Q: The target is the TIR-like protein DUF1863, from an unclassified Fibrobacter.

Target sequence: MPAPVVKRNKLFFSYTLRDGVVSNSLLSEIYTILVKTYDIFIDLLHNDSIDKQARVLNELKSSQYVFVLKTPMLEESSWVDIEIAETRKMGIPLFFIDLKEGCSNDEKIKKITSFVQSTIKEKK

Starting binder: GKTRRYEYKTASLIVADDGKILFRDKKRNEYILVETDTLEEGARRMIDSLLMYYGDFKDTLKAVEILKEYIN

Structure prediction before any mutation:
Amino acid sequence: MPAPVVKRNKLFFSYTLRDGVVSNSLLSEIYTILVKTYDIFIDLLHNDSIDKQARVLNELKSSQYVFVLKTPMLEESSWVDIEIAETRKMGIPLFFIDLKEGCSNDEKIKKITSFVQSTIKEKK
Amino acid sequence: GKTRRYEYKTASLIVADDGKILFRDKKRNEYILVETDTLEEGARRMIDSLLMYYGDFKDTLKAVEILKEYIN
Repeated sequence: MPAPVVKRNKLFFSYTLRDGVVSNSLLSEIYTILVKTYDIFIDLLHNDSIDKQARVLNELKSSQYVFVLKTPMLEESSWVDIEIAETRKMGIPLFFIDLKEGCSNDEKIKKITSFVQSTIKEKK
Repeated sequence: GKTRRYEYKTASLIVADDGKILFRDKKRNEYILVETDTLEEGARRMIDSLLMYYGDFKDTLKAVEILKEYIN
């Protein structure tokens, strides 16, 4: 049998943990909400491989949408830079979502999940 | 709420009265969303993102100039 037909859009999330705006708890809550509708890759939650960088690039390659969670120290992450460059090389739609420091997790969750759902549900 | 749309050859900028600002790079099919409590804060944050990720594109600089109109 060939590989199964992918029924769900696969979403890749790119982020940094450096500034504390994105945390394990935030990512876990977003995953819990979005996994009901989409296939989700979040490196912090899902990557248990020995070669973590190779895993991330393989997951990126199979993604339909890339969402970058833009926070104050995002530009200091060379890994996020690599993920953005690979996304552009592959031609995958790329979305930057600005997350203000000082917002509650509930506000961040609402912003991220609303944008993801409106973006994919209704082509702009 | 009112929405202002600025269309350029390779980019578009949407500024909504409710504090949502959306930028599209048409060539790469890329988007930046900023949503803040005030339009001034949103404009500052969008300018920072545009200069970081698109800074030397002609249409990006046009969007930056428009966004500066919301800053005092």

A: All structures and outcomes here are computed predictions, untested by experiment.

Q: The binder's loop residue R28 lies against target R88, a like charge. Its helix residue R45 forms salt bridges with target D98 and E101 and touches K100. Does R28N+R45E weaken or strengthen binding?

A: It is predicted to weaken it greatly, leaving no reliable placement on the target. Glutamate probably repels the acids that R45 attracted, though R28N may contribute.

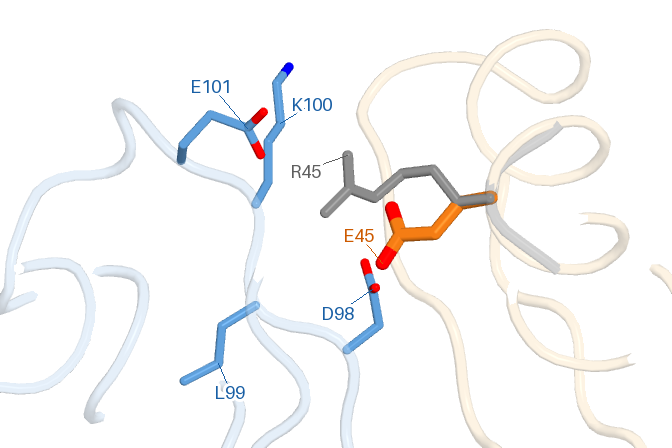
R45E overlaid on the earlier pose near D98, K100 and E101, with the old side chain gray, the new orange and target residues blue. Throughout, dashed lines are the polar contacts of just the one model drawn; some don't hold up in repeat predictions, and the text doesn't count them.

Q: On the binder's contacting strand, I32 rests against target F96, while E35 touches target K111 and hydrogen-bonds to it through the backbone. True or false: I32E+E35L strengthens binding.

A: False; predicted binding gets much weaker, and the pose is uncertain. Putting charge against an aromatic ring and removing an acid beside a lysine could both hurt.

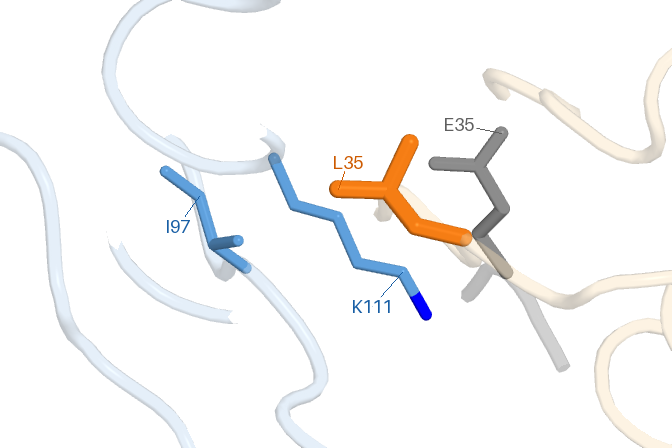
E35L with target I97 and K111.

Q: Binder E41, in the helix, forms a salt bridge with target K100. Is binding lower or higher after E41R?

A: Lower, in the prediction, with no dependable pose. Arginine likely turns attraction to that lysine into repulsion.

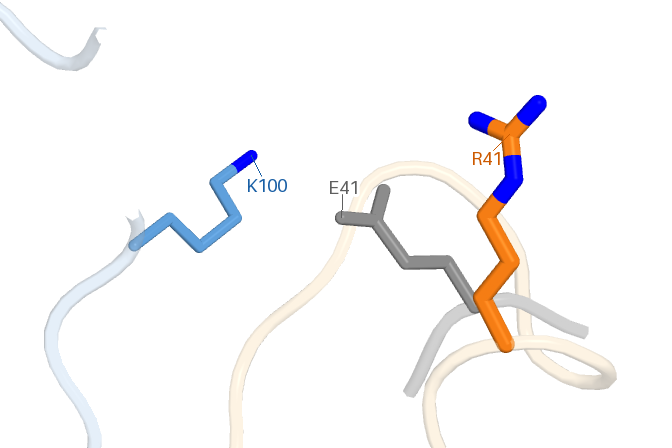
E41R with target K100.

Q: The binder's strand residue V34 sits against target D98. Is the V34E mutant worth pursuing?

A: No, it is predicted to bind far worse, and its placement is unresolved. Glutamate would plausibly crowd one negative charge against another.

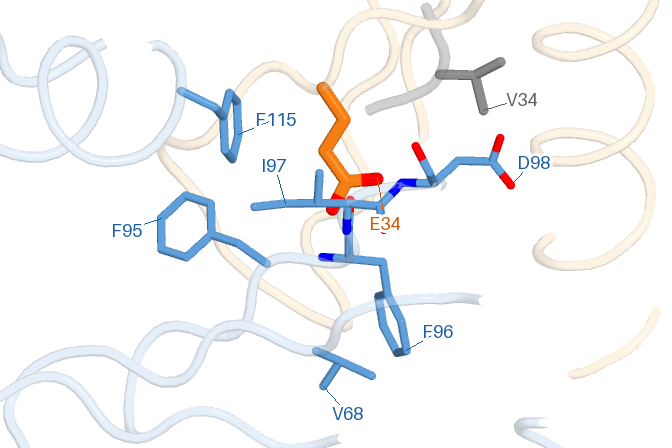
V34E overlaid on the earlier pose near target F96, I97 and D98.

Q: Binder N29, early in that strand, only grazes target P93 and L94. What does N29F do to binding?

A: It weakens it sharply in the model, with no convincing complex. Such light contacts don't explain this, though the ring may not fit.

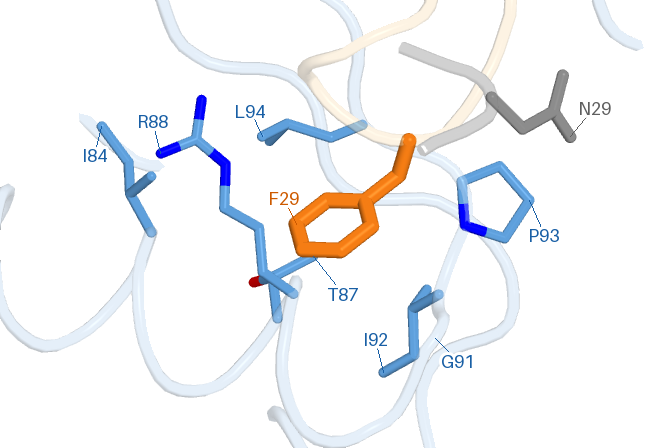
N29F overlaid on the earlier pose near target R88, P93 and L94.

Q: True or false: R45L, replacing the binder's partner for target D98 and E101, strengthens binding.

A: False; predicted binding falls steeply and the pose becomes unreliable. This mutation isolates position 45, and suggests that a greasy side chain cannot replace the salt bridges.

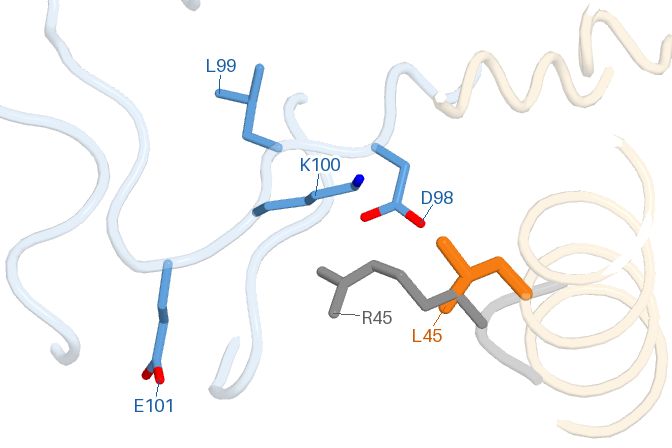
R45L with target D98, K100 and E101.

Q: Binder R28 neighbors target R88, E41 pairs with target K100, and R45 with target D98 and E101. Is binding lower or higher after R28F+E41P+R45Y?

A: Much lower, by prediction, with no settled pose. Both charged helix residues go and proline may distort the helix, but the effects can't be separated.

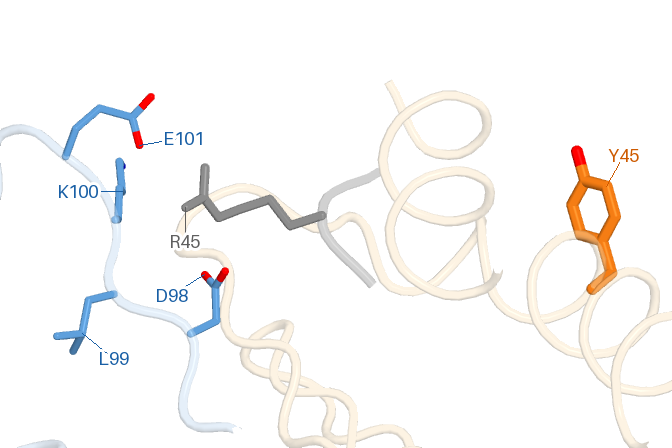
R45Y overlaid on the earlier pose near target D98, K100 and E101.

Q: The binder's helix residue S49 touches target K70. Is S49G worth pursuing?

A: Not for binding; the prediction is about unchanged, so S49 stays. Glycine hardly reaches K70, while binder Y53 gains contact with target L74. The serine seems to add little, or the new contact compensates.

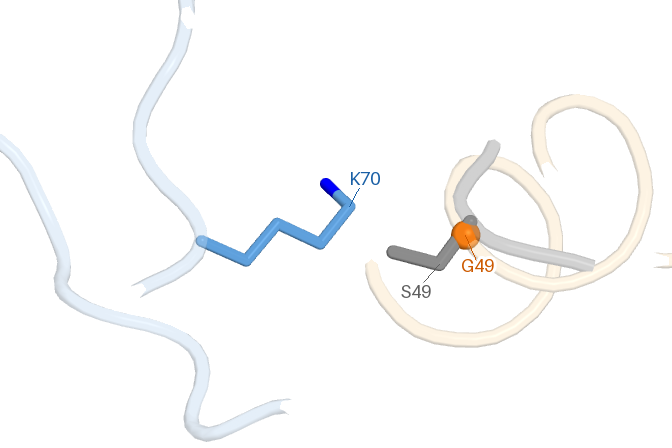
S49G with target K70.

Q: Binder Y53, in the helix, lies against target K70 and F96; R28 meets target R88, and E41 target K100. Does R28H+E41Q+Y53M weaken or strengthen binding?

A: It is expected to weaken it, and the pose is doubtful. Losing E41's charge or Y53's ring could be responsible, as could the histidine.

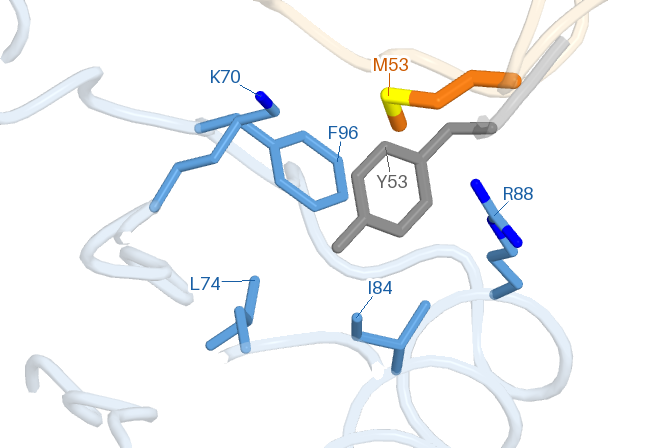
Y53M with target K70, L74 and F96.

Q: The binder's loop residue T38 has no steady target contact, while helix residues S49 and M52 touch target K70 and E75 respectively. True or false: T38S+S49D+M52E strengthens binding.

A: False; modelled binding is far weaker, without a trustworthy pose. Aspartate might suit K70, but glutamate may repel E75. No single mutation can be blamed.

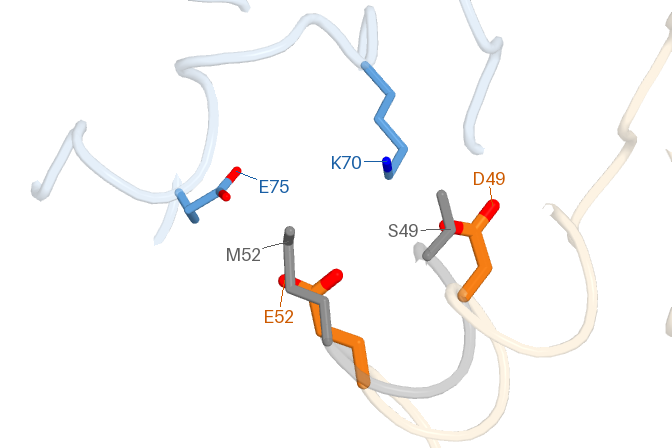
S49D and M52E with target K70 and E75.

Q: The binder's strand residue L33 makes backbone hydrogen bonds with target F96 and D98, and its side chain meets target F115. Is binding lower or higher after L33F?

A: Much higher, as predicted, and this becomes the working design. F33 keeps those contacts, while binder R28 loses its packing against target R88. The larger ring probably fills the hydrophobic space beside F115 better.

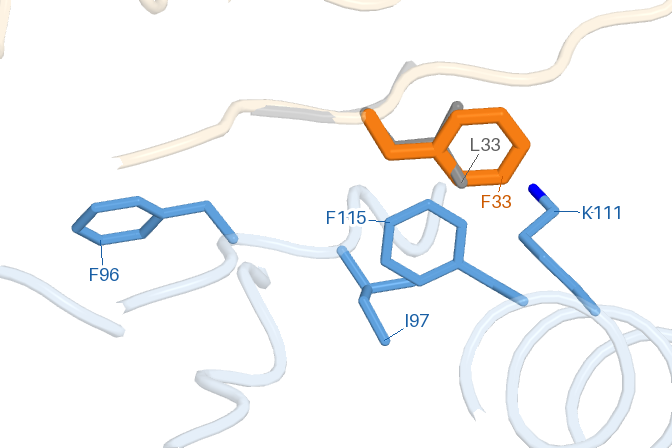
L33F with target F96, I97, K111 and F115.

Q: The binder's strand residue E30 forms a salt bridge with target R88 and touches L94. Is adding E30D worthwhile?

A: No, it is predicted to bind far worse than the working design, with an uncertain pose. The charge is kept, so aspartate is probably too short for these contacts.

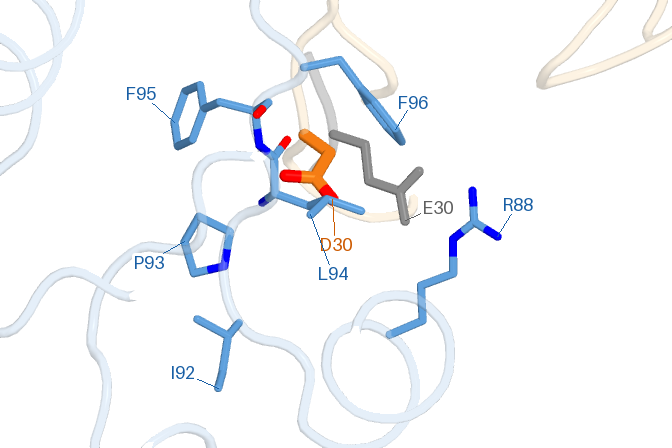
E30D overlaid on the earlier pose near target R88 and L94.

Q: Binder Y31 pairs its backbone with target L94 and F96, rests against F95 and K123, and hydrogen-bonds to K123. Binder D25, on another strand, has no lasting target contact. Does D25N+Y31Q weaken or strengthen binding?

A: Predicted binding weakens greatly, and no pose is convincing. Losing the ring against F95 is the likelier cause, though it isn't isolated.

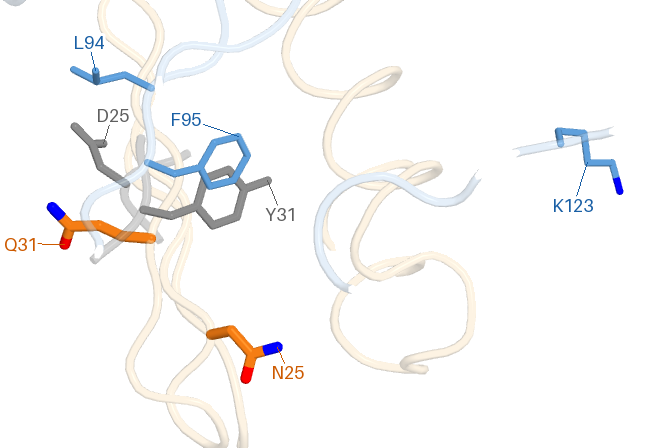
Y31Q and D25N with target L94, F95 and K123.

Q: Neither of the binder's loop residues T38 and F57 steadily touches the target. True or false: T38S+F57D strengthens binding.

A: True, predicted binding improves greatly, and both join the working design. Neither new residue holds a target contact, and binder D37 loses its salt bridge to target K100. The contacts don't explain the gain, and neither mutation can take sole credit.

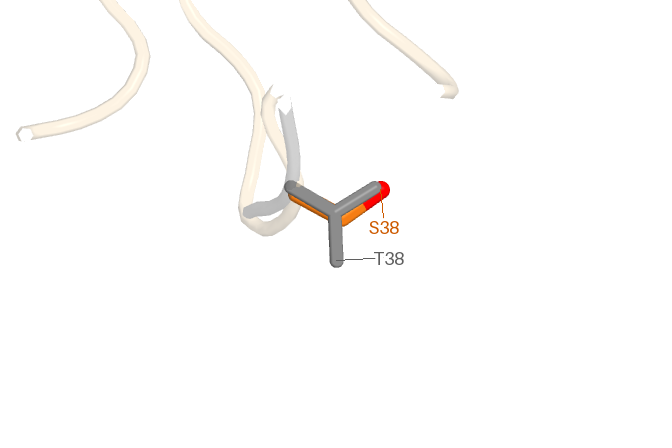
T38S, with no target residue close enough to draw.

Q: On the binder's other strands, A16 and D25 lack steady target contacts, and R24 sits near the like charge of target K123. Is binding lower or higher after A16S+R24H+D25N?

A: Higher in the model, so all three enter the working design. None keeps contact with the target. Relief of repulsion from K123 may help, but the three act together. D25N's presence here also points toward Y31Q as the earlier problem.

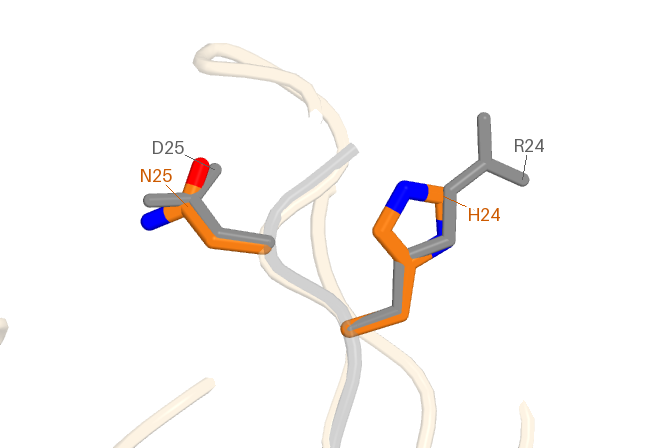
R24H and D25N, with no target residue close enough to draw.

Q: Binder Y31 now pairs with the backbone of target L94 and F96 and lies against F95. Is Y31F worth pursuing?

A: Not for binding; it is predicted to be essentially unchanged, so Y31 stays. Phenylalanine preserves those contacts, suggesting that the ring matters more than the hydroxyl.

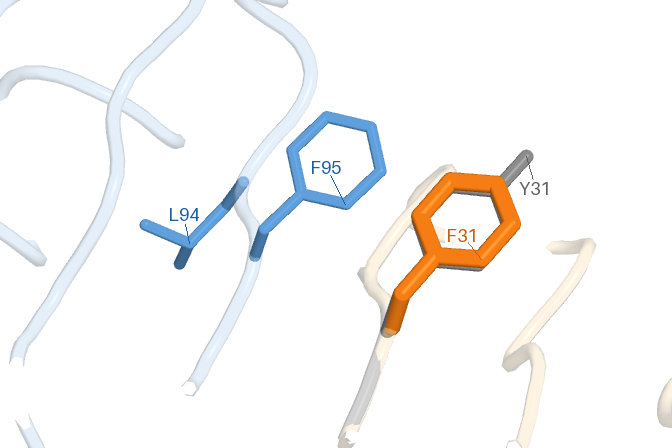
Y31F with target L94 and F95.

Q: In the binder's helix, E41 pairs with target K100, R45 pairs with target D98 and touches K100, and Y54 brushes target F96. Does E41V+R45Q+Y54W weaken or strengthen binding?

A: It weakens it greatly in the prediction, leaving the placement unclear. Removing both salt bridges fits the earlier losses at 41 and 45, though tryptophan's bulk may contribute.

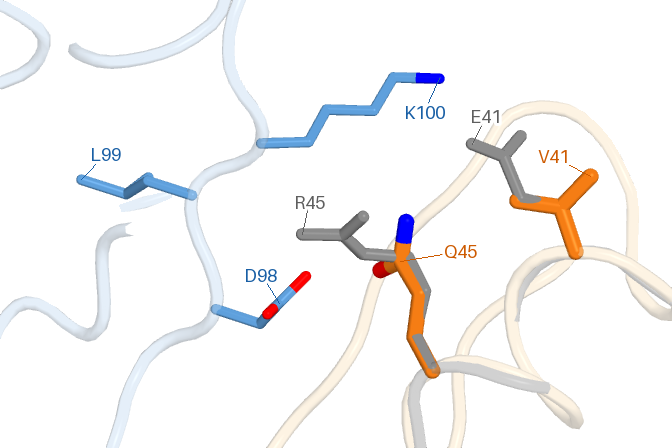
R45Q and E41V overlaid on the earlier pose near target D98, L99 and K100.

Q: Which design comes out best?

A: The one carrying A16S+R24H+D25N+L33F+T38S+F57D. It is predicted to bind far better than the start, with a confidently modelled interface.

Final binder: GKTRRYEYKTASLIVSDDGKILFHNKKRNEYIFVETDSLEEGARRMIDSLLMYYGDDKDTLKAVEILKEYIN

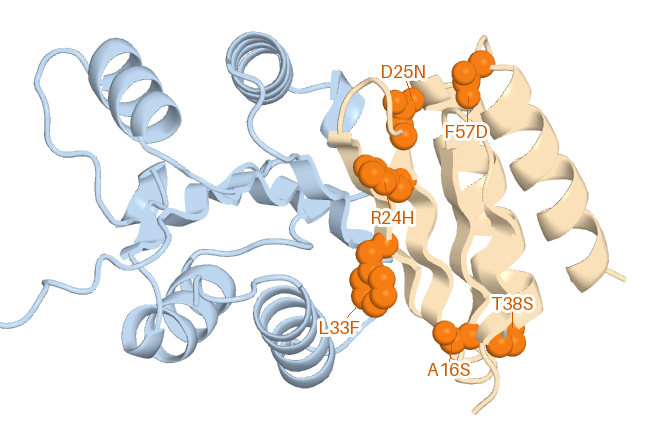
The final complex, with the target pale blue, the binder pale orange and side chains that differ from the start as orange spheres.

Q: What does this target want from a binder?

A: The predictions favor a strand that pairs its backbone with target L94, F96 and D98. Along it, they favor an aromatic ring at binder 31 against target F95, hydrophobic I32 against target F96, and phenylalanine over leucine at 33 beside target F115.

Around that core they favor matched charges: binder E30, with its full reach, for target R88, E41 for target K100, and R45 for target D98. Binder M52 and Y53 add contacts around target K70 and E75, while position 49 tolerates glycine. Changes away from the interface can also help, for unclear reasons.

The predictions disfavor phenylalanine at binder 29, a shorter acid at 30, glutamate at 34, and loss of the charges at 41 or 45. Acids at 32 and 52 are suspect too, though they appear only alongside other mutations.